Side-chain replacements in a minibinder against a pseudouridine synthase

The target is a pseudouridine synthase from Erysipelotrichales, possibly one domain of the full protein: MKASEILILNKQGTKKQVKKAIKAGKVIYNGQTLAEDIEIEEGLLTCQGHVMDLHPLKYYILNKPTGYICDAKSTKYVPVDTLLPAKQLHYVGRLDQNTTGLLLVTNDLKLRKKLILPSYHVEKTYAFSCLYPLTQEDLNFFEEGIIIDHQVRCQSAKVILSDATHGTITIHEGKYHEIRKMFLSLDNQIVTLKRIAFGPLSLGLLPEGDYRPLTQEEIMALKEAVS

The starting design is a helical minibinder of 82 residues: DEIVERIRQMIERLEQLEEEVEQEMDESGGDSEEDERALLFIRYHKRIMREFLKRVDKGEDGEEVFRDFMRDLEEAMRAMQQ

The predicted pose of the binder on its target:
């Protein structure tokens, strides 16, 4: 990452202000004045005597509980933001207040934008339960693409049953309430819905309400999924 | 055939029940969670009955399963109308 980007993410100013600070000799790298805006991975970087975090981009997954909403300004439901370690984190997609499970948050806005864009078709897998048994005809409709909102055909969705009312569903898009609307179109209803995977990420054993940072391997896998 | 007629009769009962619930919703002037649940139940089971008709038309054997399903459905319909 370029020194200027590190300084911006460490709240040292705008792009213009940071580049001026470099030219003015206010930025020290490994004990020497930084003359150019070079790539920095390791060492000691200071700006006006303050030590910089060389890895300012943060990536977390949260096991979102029910009753929490992806809206920092909501007064009706508790914002998921109250469970997060910092205010600068942005949701990578949204989960409904009554949907649980894997929520990715980051301040890496370029990666976030790509992960959300429908054109990248990032896979999402949910564990579900529903009110009535699913039939083979229902499974065929999921595979063909279910029509929601009277006229909108969803992409093919992969359903794997553990029993007649429980299973997983994998989708490649994120239309508003898409899975819940799919089940309504089959005269059925989601009872529980939990996101267990997002792209290369899995929820694993992360306890409900807890968060953890991503590993470097997970971060690289996310970048590869949208490259 | 006798099983076809029983399935058709069940569909007719479900259609009549659907009309009754829809009328209750119109008369109350609002959506109730109970009425919406009832409509979902009715419409789901109408789809299942129509699937049974298609399987019988294809010559599939399943008469015992159909009869057991319809018996359980009748019990559930009685409980819903309390």
């Amino acid at each position: 990452m370029k020194a200027s980007e590190i300084l911006i993410l460490n709240k040292q100013g705008t792009k213009k202000q940071v580049k001026k600070a470099i030219k003015a000799g206010k930025v020290i790298y490994n004990g020497q004045t930084l003359a150019e805006d070079i790539e920095i991975e390791e060492g000691l970087l200071t700006c006006q005597g303050h030590v910089m975090d060389l890895h300012p981009l943060k990536y977390y997954i949260l096991n979102k509980p029910t009753g929490y909403i992806c809206d920092a300004k909501s007064t009706k439901y508790v914002p998921v933001d109250t469970l997060l370690p910092a205010k600068q984190l942005h949701y990578v997609g949204r989960l409904d207040q009554n949907t649980t499970g894997l929520l990715l948050v980051t301040n890496d806005l370029k990666l976030r934008k790509k992960l959300i864009l429908p054109s990248y078709h990032v896979e999402k897998t949910y564990a579900f339960s529903c009110l009535y048994p699913l039939t083979q005809e229902d499974l065929n409709f999921f595979e063909e693409g279910i029509i929601i909102d009277h006229q909108v055909r969803c992409q093919s969705a992969k359903v794997i049953l553990s029993d007649a009312t429980h299973g997983t569903i994998t989708i490649h898009e994120g239309k508003y309430h898409e899975i819940r609307k799919m089940f309504l179109s089959l005269d059925n209803q989601i009872v529980t819905l939990k996101r267990i995977a997002f792209g290369p990420l899995s929820l694993g054993l992360l306890p409900e309400g807890d968060y953890r940072p991503l590993t470097q391997e997970e971060i690289m896998a996310l970048k590869e999924a949208v490259s | 055939d006798e099983i076809v007629e029983r399935i058709r009769q069940m569909i007719e009962r479900l259609e009549q029940l659907e009309e009754e619930v829809e009328q209750e919703m119109d008369e109350s002037g609002g959506d109730s969670e109970e009425d919406e649940r009832a409509l979902l139940f009715i419409r789901y089971h109408k789809r299942i009955m129509r699937e049974f008709l298609k399987r019988v038309d294809k010559g599939e054997d399943g008469e015992e399963v159909f009869r057991d399903f319809m018996r359980d459905l009748e019990e559930a319909m009685r409980a819903m109308q309390q």

The site combines target loops, including Leu131 to Thr135 and Asp187 to Gln189, with the helical residues Glu137, Asp138, Phe141 and Leu186. Tyr132 and Pro133 offer nonpolar surface, while Glu137, Asp138 and Asp187 carry negative charge. The starting binder faces this site with its second helix. Throughout, residues numbered above 130 are the target's and the rest are the binder's.

All structures and outcomes here come from computation, not from experiment. Each variant is made from, and compared with, the current lead, meaning the best design so far.

What does L40M/R47H/E51Q, all in the second helix, do to the starting design? It ranks far worse and is discarded. Originally, Leu40 rests against the target's Tyr132, Asp187 and Asn188, Arg47 forms salt bridges with Asp138 and Asp187, and Glu51 lies near the like-charged Glu137. The variant cannot be placed reliably on the target, so its contacts are unknown. Histidine, shorter and mostly neutral, is unlikely to reproduce arginine's salt bridges, but the effects of the three replacements cannot be separated here.

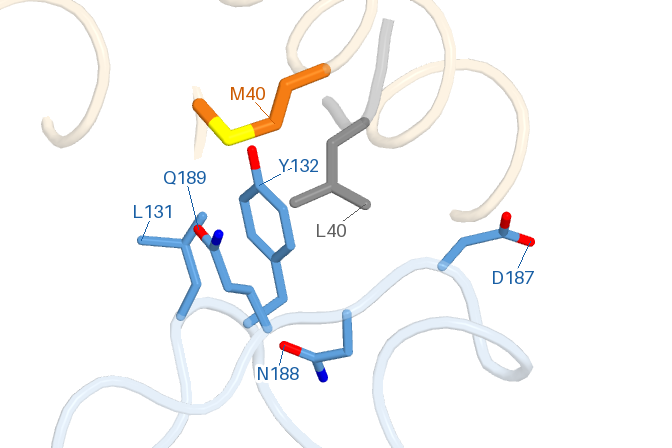
L40M near Tyr132, Asp187 and Asn188, with the old side chain in gray, the new one in orange and target residues in blue. In every panel, a dashed line is a polar contact in that particular model; the description keeps to bonds found in a majority of the models.

How does D72T, in the third helix, fare? Predicted binding is improved, and this variant becomes the current lead. Asp72 has no lasting contact with the target, whereas Thr72 sits against Pro133. Binder Glu51 also gains a hydrogen bond to Thr135. A neutral side chain with a methyl group plausibly suits the proline ring better than a carboxylate does, and it removes negative charge near an acidic site.

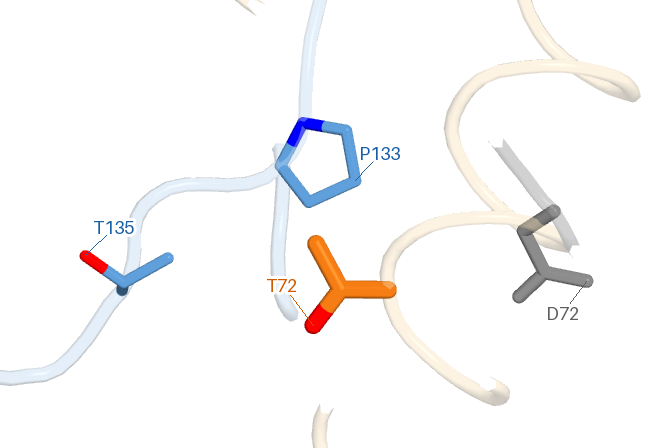
D72T beside the target's Pro133 and Thr135.

What happens when E51Q is made alone? It is expected to enhance affinity and is carried forward with D72T. Glu51 hydrogen-bonds to Thr135 but holds its negative charge close to Glu137. Gln51 has the same reach without the charge, keeps the contacts with both residues and adds a hydrogen bond to Asp138. Relief of repulsion and an amide able to donate hydrogen bonds probably outweigh the loss of the salt bridge between binder Arg47 and Asp187. The first variant also contained E51Q, which shows how a combination can hide a useful replacement.

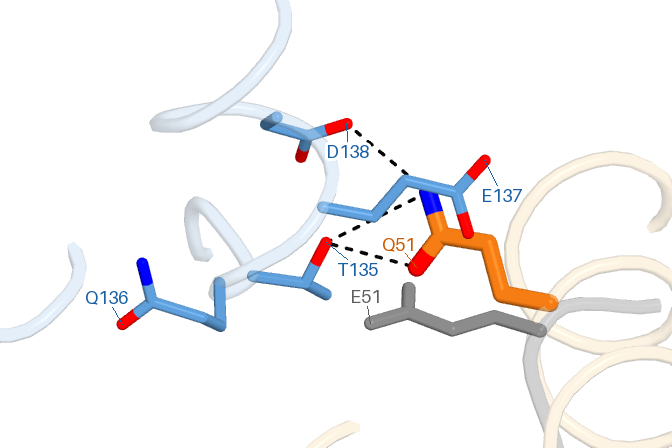
E51Q with the target's Thr135, Glu137 and Asp138.

What follows from Q51D at the same position? Predicted binding is sharply reduced, so Gln51 stays. Aspartate loses the hydrogen bonds to Thr135 and Asp138 and brings negative charge back beside Glu137. It appears both too short and unsuitably charged for this patch. Binder Arg47 regains its salt bridge with Asp187, but that does not compensate.

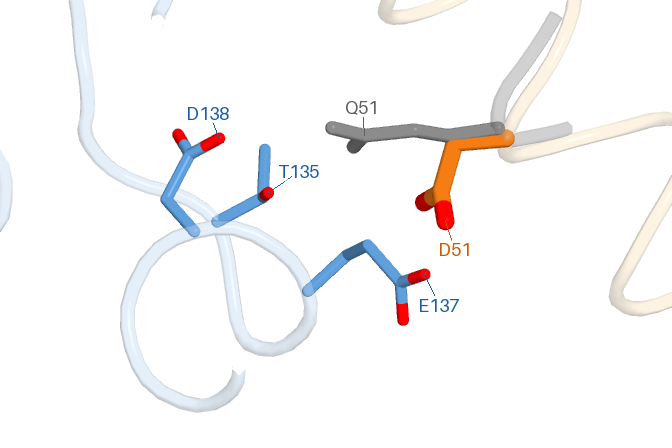
Q51D with the target's Thr135, Glu137 and Asp138.

Does K54T, one turn further along the second helix, make a difference? Predicted binding is essentially unchanged, and the current lead keeps Lys54. The lysine forms a salt bridge with Glu137, while threonine makes no persistent contact. That ion pair seems to contribute little, as is common where water competes for flexible charged groups.

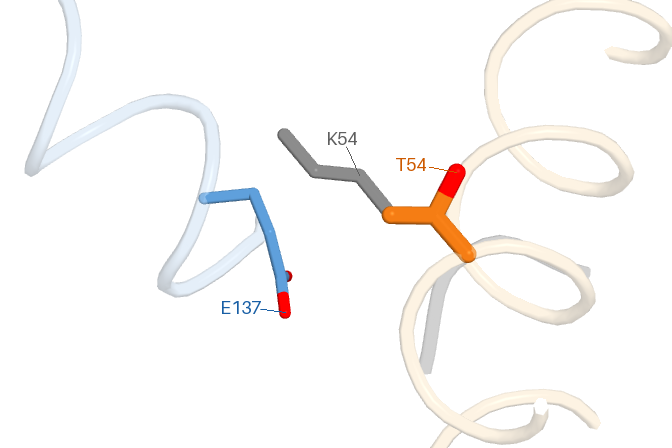
K54T opposite the target's Glu137.

How does Q51H compare with the current lead? It ranks far worse and is set aside. Gln51 hydrogen-bonds to Thr135 and Asp138, but with histidine no dependable model of the complex emerges. A rigid ring may be unable to position its polar atoms as the flexible amide does, though there are no new contacts to confirm this.

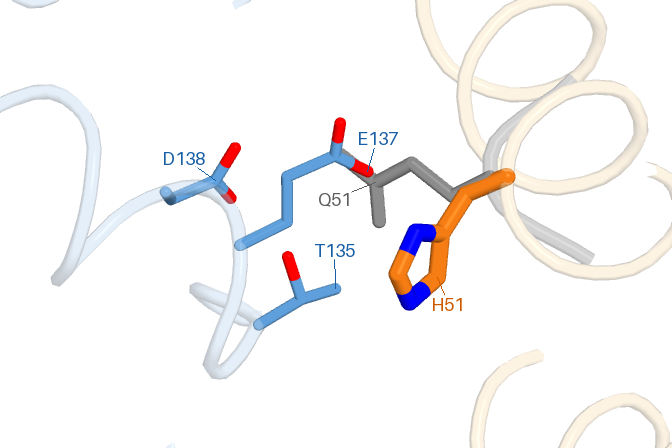
Q51H near the target's Thr135, Glu137 and Asp138.

What is the effect of Y44F, which removes a hydroxyl from the middle of the binding helix? It is predicted to be severely damaging, and Tyr44 is retained. The tyrosine lies against Tyr132 and Asp187 and hydrogen-bonds to the backbone of Pro133. Phe44 contacts Tyr132 and Pro133, and binder Met80 gains contact with Tyr132, but the hydrogen bond and the Asp187 contact are gone. Since the aromatic contact survives, the hydroxyl's link to the target backbone is the likely reason tyrosine is preferred.

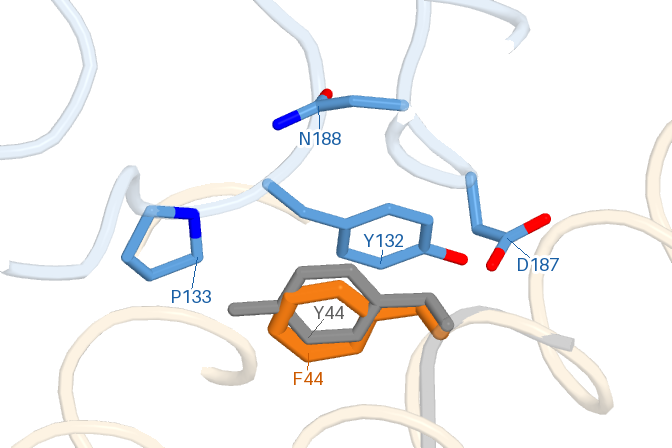
Y44F among the target's Tyr132, Pro133, Asp187 and Asn188.

What comes of the charge reversal R47E? It is expected to reduce affinity greatly and is not kept. In the current lead, Arg47 pairs with Asp138, hydrogen-bonds to the backbone of Leu186, and lies along Phe141, Leu186 and Asp187. The variant has no trustworthy placement. Glutamate cannot donate that hydrogen bond and would presumably be repelled by the nearby aspartates.

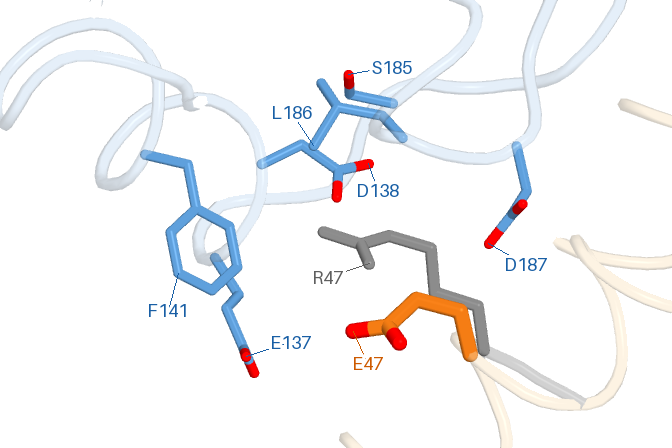
R47E with the target's Asp138, Phe141, Leu186 and Asp187.

Where does E75Q, in the third helix, rank? It comes out about level with the current lead, so it is predicted to be tolerated but is not adopted. Glu75 and Gln75 both lean on Pro133. The contact probably depends on the methylene groups they share more than on the charge at the tip.

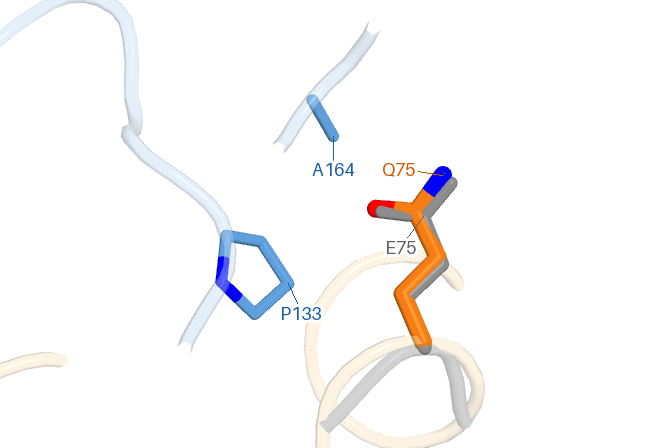
E75Q beside the target's Pro133 and Ala164.

How does the design respond to L40R/R43S/K54M? Predicted binding is much reduced, and the current lead stands. The replacements remove the leucine nestled among Tyr132 and Asp187 to Gln189, the arginine that contacts Asp187, and the lysine paired with Glu137. The resulting complex is too uncertain to describe. Because K54T is tolerated, positions 40 and 43 are the likelier causes, although neither is isolated here.

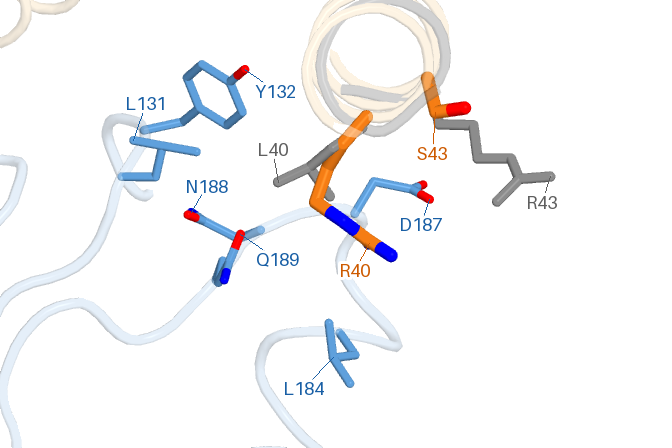
L40R and R43S near the target's Tyr132, Asp187, Asn188 and Gln189.

What about L40I/G62A/A79N? This variant ranks far worse, and none of it is carried forward. Ile40 keeps Tyr132 and Asn188 as neighbours but loses Asp187 and Gln189. In the third helix, position 62 has no stable target contact before or after, and Asn79 only grazes Leu131, Pro133 and Thr165, where alanine grazed Leu131. Elsewhere, binder Arg47 gains a salt bridge with Asp187, Thr72 firms up against Pro133, and Met80 meets Tyr132. Isoleucine branches closer to the backbone and may fit the loops less well, but these mixed changes do not identify a cause.

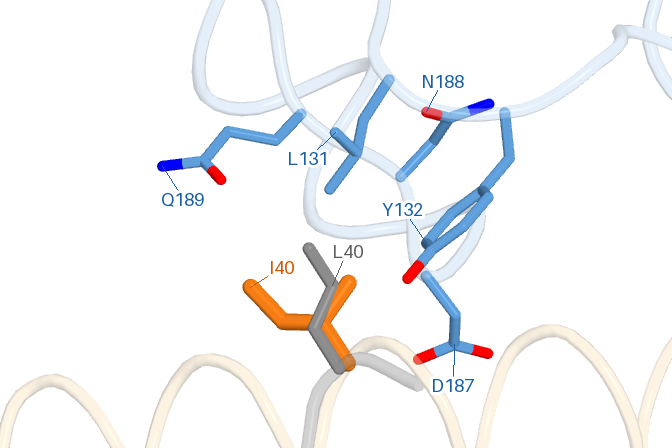
L40I with the target's Tyr132, Asp187, Asn188 and Gln189.

What does R43Y do by itself? It is predicted to be highly damaging, so Arg43 remains. The arginine contacts Asp187 from the second helix, while the tyrosine variant cannot be positioned with any certainty. Although Arg43 forms no modelled salt bridge, its positive charge may complement this acidic surface, or a bulky ring may simply not fit.

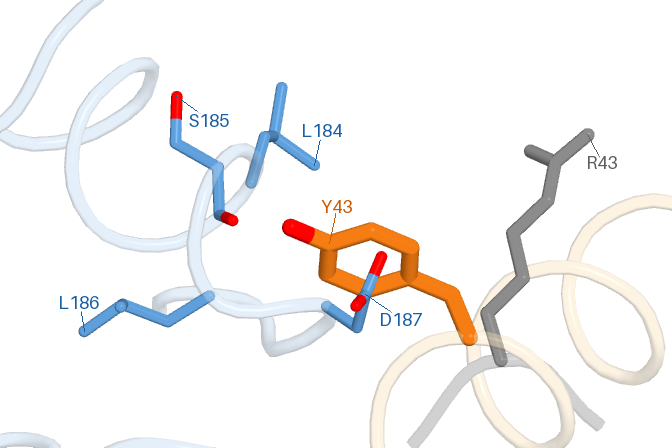
R43Y alongside target residues Leu184 to Asp187.

How does L40G, which removes the side chain altogether, turn out? Predicted binding falls steeply, and leucine is kept. Of Leu40's contacts with Tyr132, Asp187, Asn188 and Gln189, glycine retains only a faint one with Tyr132. Binder Arg37 also loses Leu131 and Tyr44 loses Asp187, though Met80 gains Tyr132. The leucine seems to fill the space between the target's loops, and glycine may also loosen the helix that carries its neighbours.

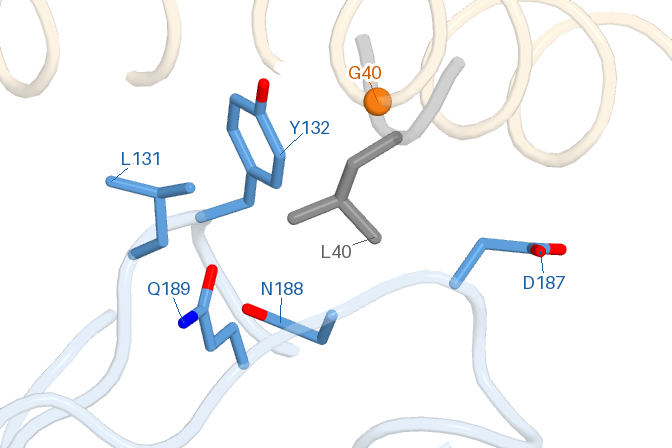
L40G with the target's Leu131, Tyr132 and Asp187 to Gln189.

What results from L40P/F41L/R47M? The combination is expected to reduce affinity severely and is dropped. It alters the well-seated Leu40, the Phe41 that lightly brushes Tyr132, and the Arg47 that engages Asp138 and Leu186. No reliable arrangement of the complex is found. Proline tends to disrupt a helix, and methionine offers length without arginine's charge or hydrogen-bond donors, so more than one cause is plausible.

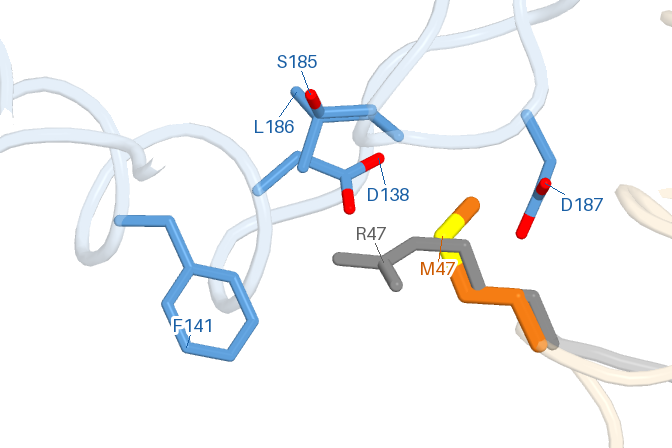
R47M near the target's Asp138, Phe141, Leu186 and Asp187.

How does M25L/E34A/M80Y, with one replacement in each helix, perform? It is predicted to be advantageous and becomes the current lead. Positions 25 and 34 have no sustained target contact in either form, and Tyr80, like Met80, only skims Tyr132. The differences appear elsewhere: binder Phe41 settles against Tyr132, Thr72 sits more firmly on Pro133, and Arg47's contact with Asp187 becomes a salt bridge, while Arg37 loses Leu131 and Leu40 loses Gln189. A small shift in how the helices sit could be responsible, but no single replacement can take the credit.

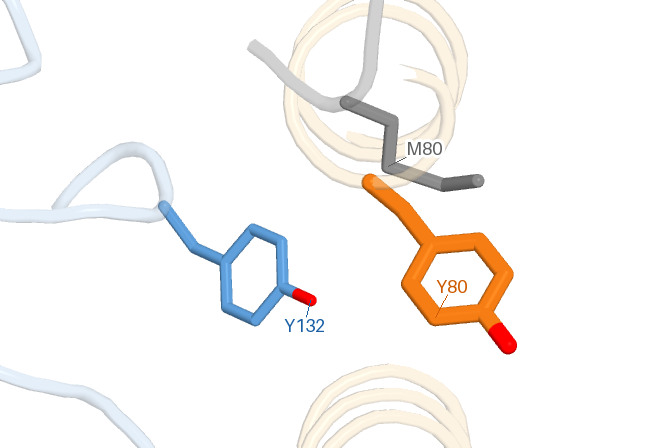
M80Y beside the target's Tyr132.

What does R37D, in the second helix, do to this new lead? It ranks far worse, and Arg37 stays. The arginine makes only glancing contact with Tyr132 and aspartate makes none that lasts, so the contacts do not explain so large an effect. Longer-range repulsion from the acidic site and aspartate's weak preference for helices are both possible reasons.

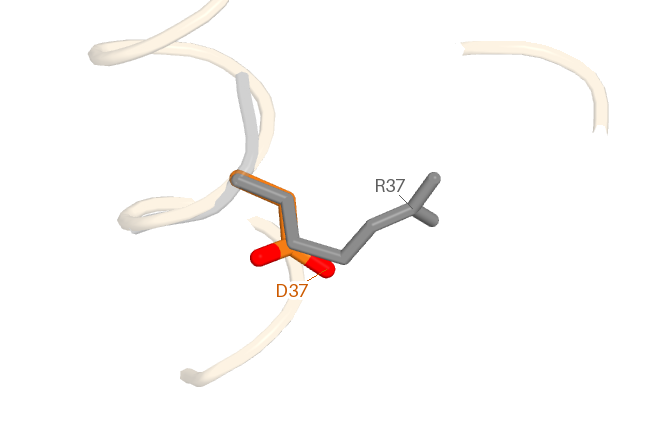
R37D on the binder, with no target residue close enough to be drawn.

How does Q51H fare now that M25L/E34A/M80Y is in place? Predicted binding is again greatly reduced, and glutamine is retained. This time the contacts can be read: His51 hydrogen-bonds to Thr135 and touches Glu137, as does binder Lys54, but the hydrogen bond to Asp138 and the close fit against Thr135 are lost. Of the side chains tried here, only glutamine is seen bonding to both Thr135 and Asp138, which probably accounts for its advantage.

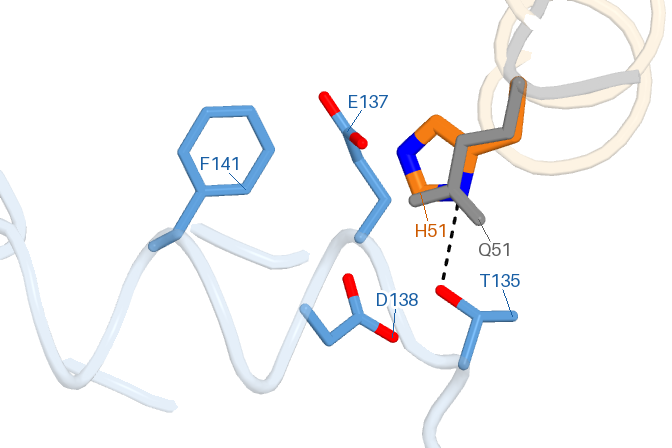
Q51H with the target's Thr135, Glu137, Asp138 and Phe141.

The best design overall carries M25L/E34A/E51Q/D72T/M80Y, ranks far better than the start and has a confidently predicted interface. Its sequence is: DEIVERIRQMIERLEQLEEEVEQELDESGGDSEADERALLFIRYHKRIMRQFLKRVDKGEDGEEVFRDFMRTLEEAMRAYQQ

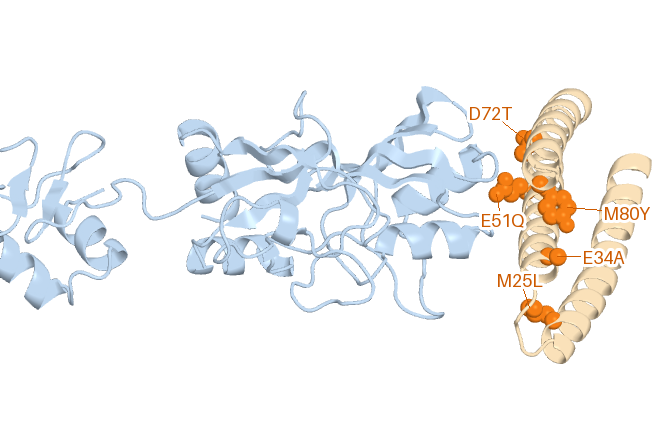
The whole final complex, with the target in pale blue, the binder in pale orange and side chains that differ from the start as orange spheres.

Against this target, the predictions favor an interface carried by the binder's second helix. Leucine at 40 spans Tyr132 and the Asp187 loop, and arginine at 43 lies against Asp187. Tyrosine at 44 supplies a ring for Tyr132 and a hydroxyl for the Pro133 backbone. Arginine at 47 reaches the Leu186 backbone and a nearby aspartate, Asp187 in the final model. Glutamine at 51 offers a neutral amide to Thr135 and Asp138.

In support, the predictions favor threonine over aspartate at 72, next to Pro133, and Leu25, Ala34 and Tyr80 as a set. Positions 54 and 75 each tolerate the neutral replacement tried alone. The changes to avoid are acidic side chains at 37, 47 or 51, tyrosine at 43, histidine at 51, and removal of either the Leu40 side chain or the Tyr44 hydroxyl.